# Designing a nanobody against glutaredoxin

This site on glutaredoxin mixes hydrophobic side chains with acidic ones, so a binder has to cover greasy surface without stranding the charges beside it.

Target sequence: MATSDRIRALVTDNEIVVFMKGVPAAPQCGFSAGVVKVLDAIGRPYVGVNVLDDPFLREGIKEYSDWPTLPQVYVRGEFIGGCDIVRDMYAAGELQALLAGQSA

Starting nanobody: QVQLQESGGGLVQAGGSLRLSCAASGSSISGLLMGWYRQAPGKQRELVAVILGGIINEADSVKGRFTISRDNAKNTVYLQMDSLRPEDTAVYYCNARDLRKGSSRYWGQGTQVTVSS

The predicted pose of the binder on its target:
């Protein structure tokens, strides 16, 4: 299975996925920790995927999203962004509105 | 940069319907976070509906009455407004946000919706 197919399965099979350095219980960079803080504040279940364990995944996610950095957050298959964008959306109420929404 | 132009507002009696349009230029709306906001006189601007990819939501106060949608070929987002009430009277604004560009937000000029009893 190609790395892009694995990424697609993860983001389509789970409501919220964060590709990050480390795991939610032990983030390994400040940007990954920042996303975890936001997602924990929202309180919905999410899947943290540690890219440090898989170099193919780490590089593959950058190509999949056309976004060069970690962390990367997906909601119902839609790429949202990294730490700064997720914090801005949370402050504006937009992330909460998207999470409460339904697939069209 | 994205430019947004709202249309479709007007005066309508309670119980009536309107469809608002938000035509975008400068960039494709596919992949953008699009939303409708409204602002009644003396009140803060409030979120009415959002769409990103296949995800949609409408605010609880309008759920079941308002529906957000888009047509990527026409580069346009719509707000179908049914069962209108006088409290829906406001200026309605379209908003676009390119999530890849951080906190950039683009607003239209707004379109007035007035619902008479």
């Amino acid at each position: 299975m190609a790395t892009s197919d694995r990424i697609r399965a993860l983001v389509t099979d789970n409501e919220i996925v964060v590709f990050m350095k480390g795991v939610p219980a032990a983030p390994q960079c400040g940007f990954s920790a920042g996303v975890v803080k936001v997602l924990d504040a929202i309180g919905r279940p999410y899947v943290g995927v540690n890219v440090l364990d898989d170099p193919f995944l780490r590089e593959g996610i950058k190509e999949y999203s056309d976004w060069p950095t970690l962390p990367q957050v997906y909601v119902r298959g839609e790429f949202i962004g990294g730490c700064d964008i997720v914090r801005d959306m949370y402050a504006a109420g937009e992330l909460q509105a998207l999470l409460a929404g339904q697939s069209a | 940069q994205v430019q947004l132009q709202e249309s479709g507002g007007g005066l309508v009696q309670a119980g009536g319907s309107l469809r608002l349009s938000c035509a975008a230029s400068g960039s494709s709306i596919s992949g953008l976070l699009m939303g409708w906001y409204r602002q009644a006189p003396g009140k803060q601007r409030e979120l009415v509906a959002v769409i990103l990819g296949g995800i949609i939501n409408e605010a609880d106060s309008v759920k079941g009455r308002f529906t957000i949608s888009r047509d990527n070929a026409k580069n346009t987002v719509y707000l179908q407004m049914d069962s209108l009430r006088p409290e829906d009277t406001a200026v309605y604004y379209c908003n676009a946000r390119d999530l890849r560009k951080g906190s950039s937000r683009y607003w239209g000029q707004g379109t007035q919706v007035t619902v008479s009893s």

Numbering is sequential along each chain, with no antibody scheme applied. All structures and effects on binding are computed predictions, not measurements.

At the start, the binder's CDR2 lies against target Glu78, Leu98 and the C-terminal tail, while CDR3 reaches from target Trp67 to Glu94. Each round alters the reference, meaning the best design so far.

## Round 1: N57L+S103I

Relative to the reference, N57L+S103I is predicted to make a far poorer binder. Binder Asn57 hydrogen-bonds to the backbone of target Ala97, while binder Ser103 only grazes target Asp88. The variant cannot be placed reliably. Leucine's side chain cannot make that hydrogen bond, a plausible cost, but the two substitutions are not separated.

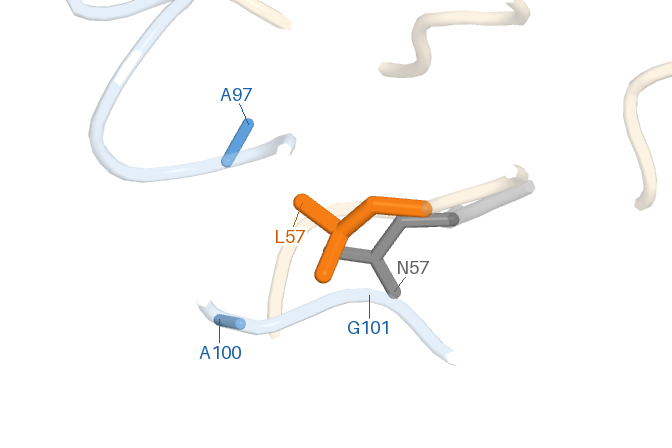
N57L beside target Ala97, Ala100 and Gly101, with the old side chain gray, the new one orange and target residues blue. Each close-up shows one of several predicted models, with close polar atoms joined by dashes; the text goes by what most predictions agree on, which may be fewer bonds.

## Round 2: G53R

The G53R variant is predicted to bind less favorably than the reference. Binder Gly53, in CDR2, just brushes target Glu78. Arginine offers a complementary charge, yet no dependable pose emerges, so it may be too large for this spot.

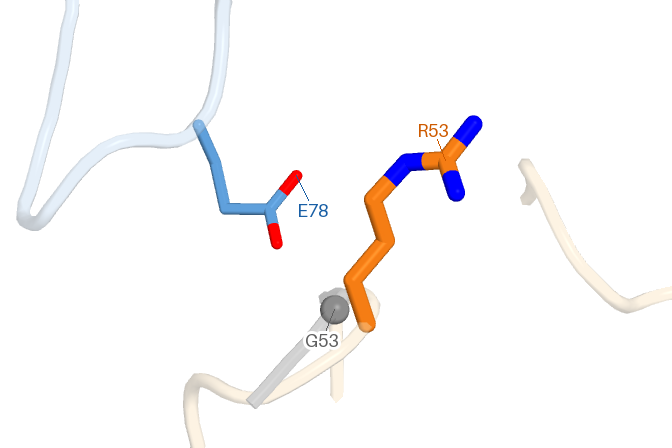
G53R beside target Glu78.

## Round 3: R100K

The modelled grip of the R100K variant neither tightens nor loosens. Like arginine, the binder's lysine lies against target Trp67 and Phe79 and hydrogen-bonds to the Ser65 backbone, though it misses the bond to Asp66. Another long, positive side chain apparently suffices.

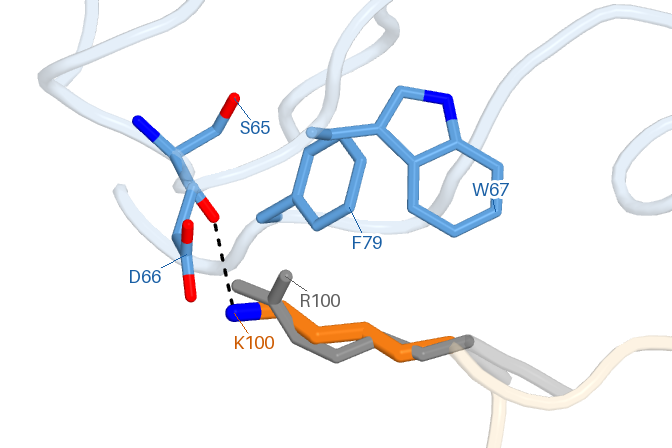
R100K with target Ser65, Asp66, Trp67 and Phe79.

## Round 4: I55W

Judged against the reference, I55W confers diminished predicted binding. Binder Ile55 nestles among target Val75, Arg76, Glu78 and Leu98. With tryptophan the pose becomes uncertain, suggesting that this niche cannot hold a large, rigid ring.

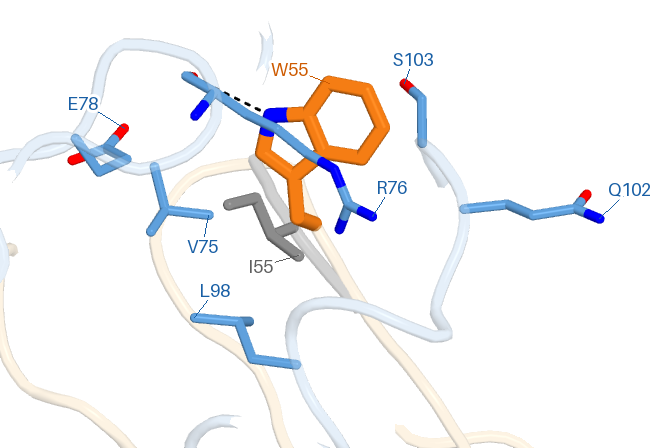
I55W among target Val75, Arg76, Glu78 and Leu98.

## Round 5: L99E+R100I

L99E+R100I in CDR3 is predicted to disfavor binding. Binder Leu99 covers target Ile80, Ile85 and Met89, and binder Arg100 bonds to the backbone of target Ser65 and Asp66. The variant has no trustworthy pose. Glutamate brings charge to a hydrophobic patch and isoleucine lacks a polar tip, so either could be responsible.

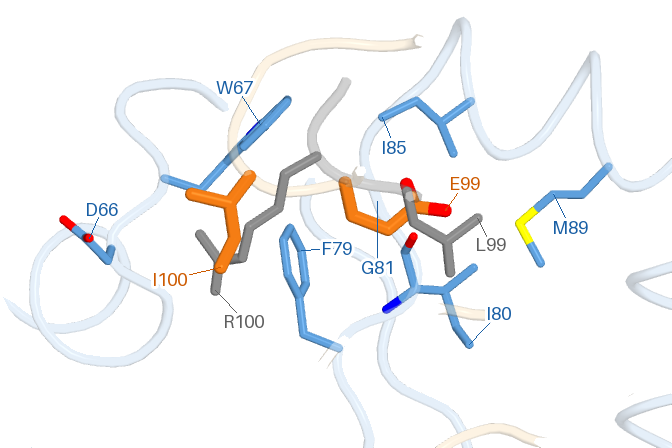
L99E+R100I with target Asp66, Trp67, Phe79, Ile80, Ile85 and Met89.

## Round 6: L33T+V50I

L33T+V50I yields a binder computed to be equivalent to the reference. In CDR1, Thr33 gives up leucine's packing on target Glu94 and Leu98 and only skims Met89. Binder Ile50 keeps valine's contacts with target Ala97 and Leu98 and adds Glu94. The larger residue may offset the smaller, although nearby contacts also shift.

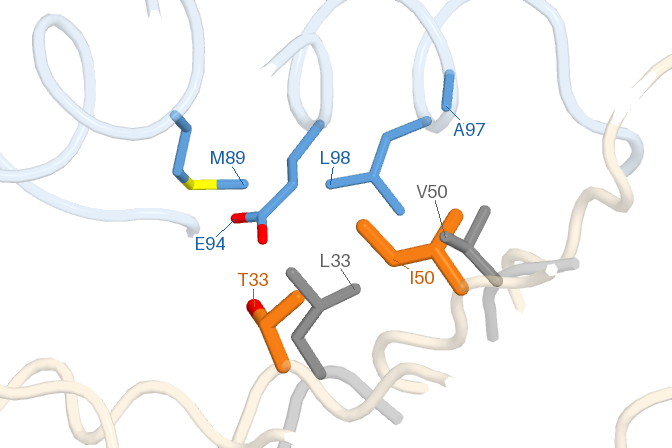
L33T+V50I with target Met89, Glu94, Ala97 and Leu98.

## Round 7: L33F

In the modelled complex, the L33F variant is predicted to bind more favorably than the reference. Binder Phe33 retains leucine's contacts with target Glu94 and Leu98 and also reaches Met89. The broader ring probably covers this helical surface more fully, and methionine is a good partner for aromatics. L33F enters the reference.

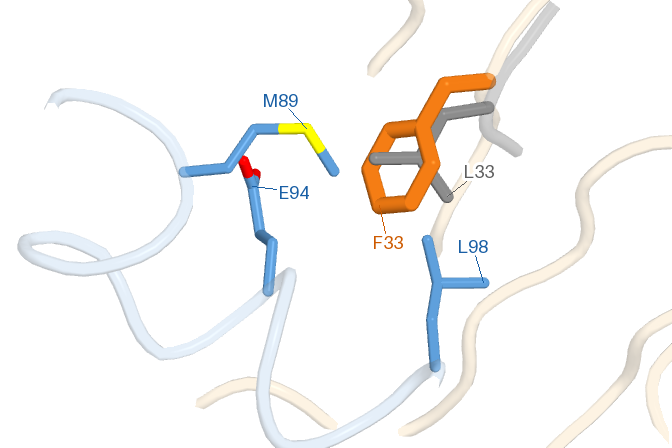
L33F against target Met89, Glu94 and Leu98.

## Round 8: S103A

With S103A, the predicted grip on the target is essentially unchanged. Binder Ser103 has only a glancing contact with target Asp88, and alanine has no lasting contact at all. The hydroxyl seems dispensable.

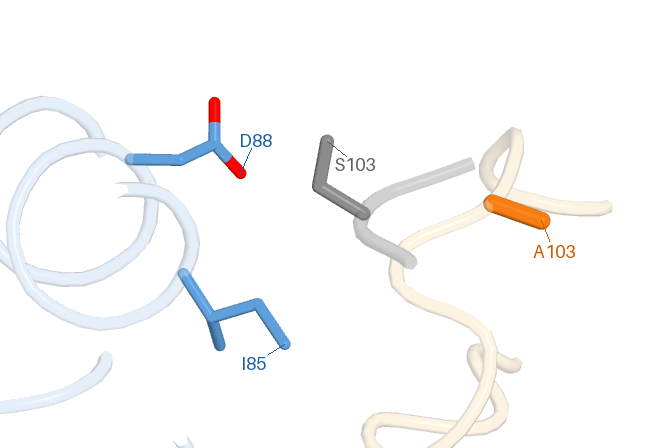
S103A near target Ile85 and Asp88.

## Round 9: R100V

R100V confers weaker modelled binding than the reference. Binder Arg100 stretches along target Trp67 and Phe79 and hydrogen-bonds to the Ser65 backbone, whereas valine hardly reaches Trp67. Since lysine is tolerated, the position appears to need length and a hydrogen-bond donor.

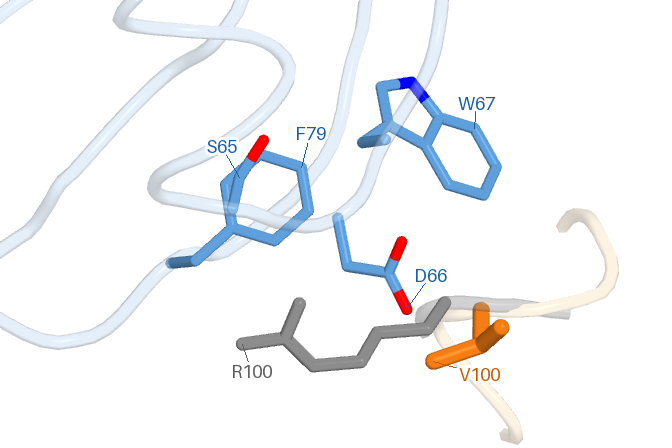
R100V with target Ser65, Asp66, Trp67 and Phe79.

## Round 10: R97K+R105H

R97K+R105H is expected to work against binding. Binder Arg97 forms salt bridges with target Asp88 and Glu94, and binder Arg105 also pairs with Glu94. Lys97 keeps only the Glu94 bridge, while the shorter, mostly neutral His105 loses steady contact. Poorer pairing of these acids is the likely cause, with neither substitution isolated.

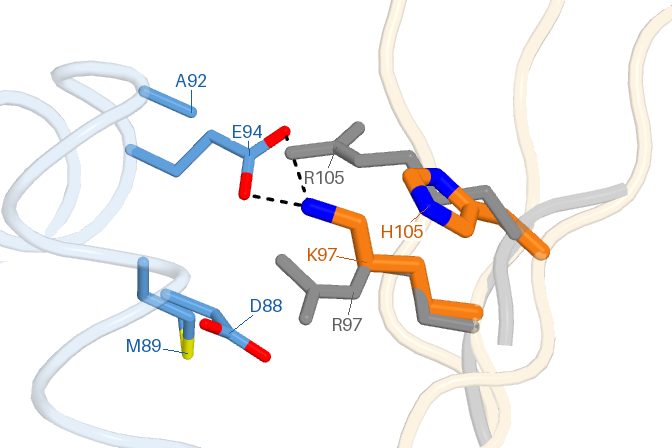
R97K+R105H with target Asp88, Met89, Ala92 and Glu94.

## Round 11: G54R+N57S

Relative to the reference, G54R+N57S makes a better predicted binder. Binder Arg54 keeps glycine's backbone hydrogen bonds to target Glu78 and Ala104. Binder Ser57 preserves the bond to the target Ala97 backbone but no longer touches Gly101, and binder Val50 loses target Ala97. These contacts do not explain the gain, though added positive charge may suit the acidic surroundings. Both substitutions join the reference.

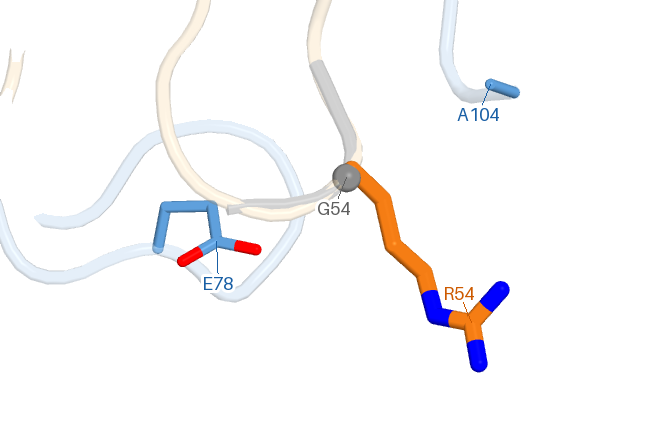
G54R with target Glu78 and Ala104.

## Round 12: G53N

The G53N variant is computed to bind about as favorably as the reference. Unlike glycine, binder Asn53 packs against target Glu78 and hydrogen-bonds to it, but binder Leu52 and Arg54 lose their own contacts with that glutamate. A modest side chain evidently fits, but seems only to trade interactions with its neighbors.

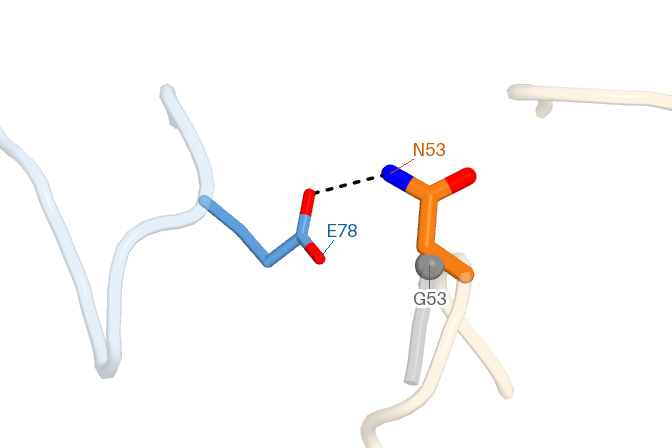
G53N beside target Glu78.

## Round 13: R54K+I56M

The computed grip of the R54K+I56M variant matches that of the reference. Binder position 54 still bonds through its backbone to target Glu78 and Ala104, as position 56 does to target Gln102. Binder Met56 adds packing on target Ala104, and binder Val50 gains target Ala97 and Leu98, without evident benefit.

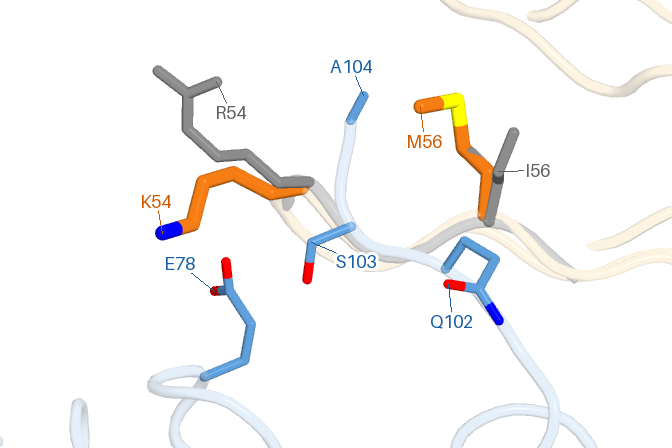
R54K+I56M with target Glu78, Gln102, Ser103 and Ala104.

## Round 14: R54S+I56T

Judged against the reference, R54S+I56T confers no appreciable change in predicted binding. The binder's smaller, polar residues keep the same backbone bonds to target Glu78, Ala104 and Gln102. Main-chain bonding would explain this tolerance, and positive charge at binder position 54 appears optional.

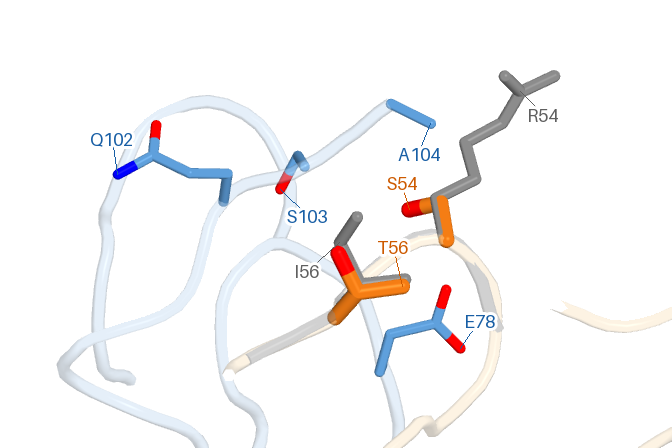
R54S+I56T with target Glu78, Gln102, Ser103 and Ala104.

## Round 15: L52F+L99P

L52F+L99P is predicted to be unfavorable for binding. Binder Phe52 keeps leucine's contact with target Glu78 but exchanges Leu98 for Phe79 and Ile80. Binder Pro99 holds target Ile80 but loses Met89. Reduced cover of the target's helices may be the cost, and proline could also constrain CDR3.

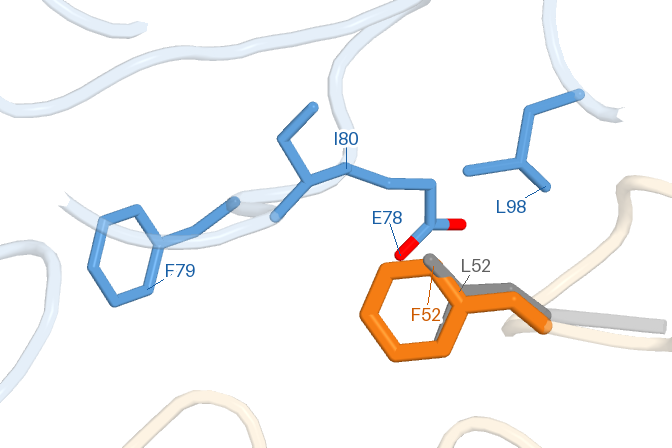
L52F with target Glu78, Phe79, Ile80 and Leu98.

## Round 16: I56T+G102R

I56T+G102R is predicted to make the nanobody a better binder than the reference. Binder Thr56 keeps the backbone bond to target Gln102. Binder Gly102 only grazes target Ile85, whereas Arg102 forms a salt bridge with target Asp84. Meanwhile binder Arg97 loses its bridge to target Asp88 and takes over Met89 from binder Leu99. The new ion pair is the likelier source of the gain, though G102R is not tested alone. Both substitutions enter the reference.

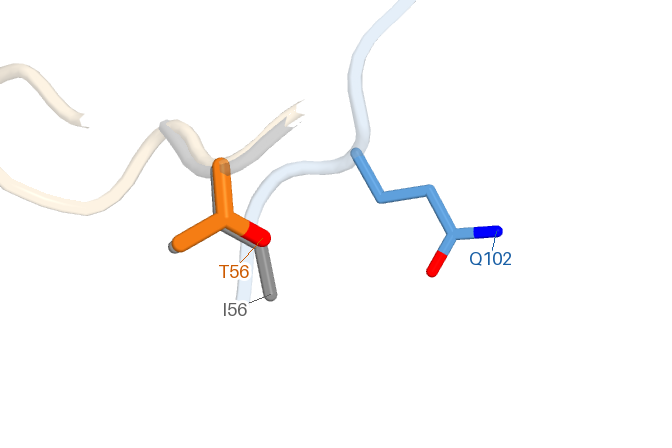
I56T beside target Gln102.

## Round 17: R54K+R97K

The R54K+R97K variant is expected to bind less favorably than the reference. Binder Lys54 keeps the backbone bond to target Glu78 and adds one to Ala104. Binder Arg97 rests on target Ile85, Met89 and Glu94 and pairs with Glu94, whereas lysine only pairs with Asp88. Binder Arg102 also loses target Asp84. Because Lys54 is tolerated in round 13, suspicion falls on R97K.

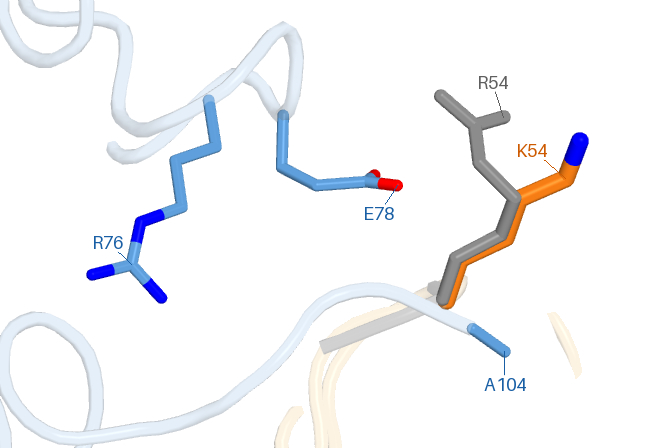
R54K with target Arg76, Glu78 and Ala104.

## Round 18: F33L+R54D

The modelled grip of the F33L+R54D variant loosens. Binder Leu33 touches target Glu94 but loses phenylalanine's contacts with Met89 and Leu98. Binder Asp54 bonds to the target Ala104 backbone instead of to Glu78. Lost aromatic packing fits round 7, and repulsion from target Glu78 may add to it.

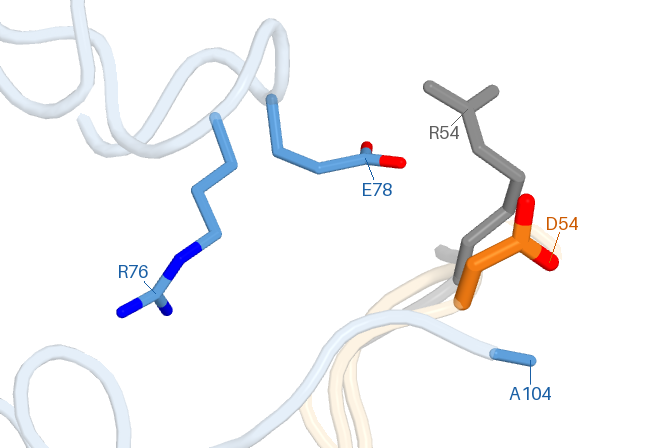
R54D with target Arg76, Glu78 and Ala104.

## The resulting design

The best design carries L33F+G54R+I56T+N57S+G102R. It is predicted to bind far better than the starting nanobody, with moderate confidence in the modelled interface.

Its sequence: QVQLQESGGGLVQAGGSLRLSCAASGSSISGLFMGWYRQAPGKQRELVAVILGRITSEADSVKGRFTISRDNAKNTVYLQMDSLRPEDTAVYYCNARDLRKRSSRYWGQGTQVTVSS

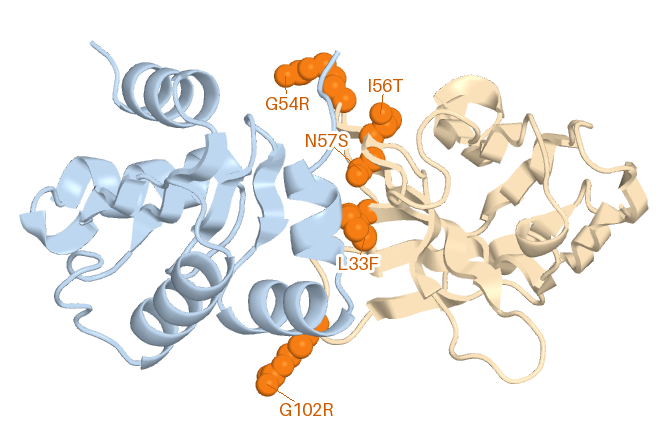
The final complex, with the target pale blue, the binder pale orange and side chains that differ from the start as orange spheres.

## What the target wants

The predictions favor hydrophobic cover matched to the available space. That means phenylalanine at binder position 33 over target Met89 and Leu98, with aliphatic residues at binder positions 50, 52 and 55 around target Leu98. Binder Leu99 suits target Ile80 and Ile85.

The target's acids appear to want long, basic partners. Binder Arg97 and Arg105 pair with target Glu94, which framework Tyr37 also hydrogen-bonds, and binder Arg102 reaches target Asp84. Binder position 100 takes arginine or lysine, spanning target Phe79 to the Ser65 backbone.

In CDR2, binder positions 54 and 56 bond through their backbones and accept varied side chains, while a small polar residue at 57 holds the target Ala97 backbone.

The models argue against arginine at binder position 53, tryptophan at 55 and valine at 100. On evidence from paired substitutions only, they also discourage leucine at 57, lysine at 97, and glutamate or proline at 99.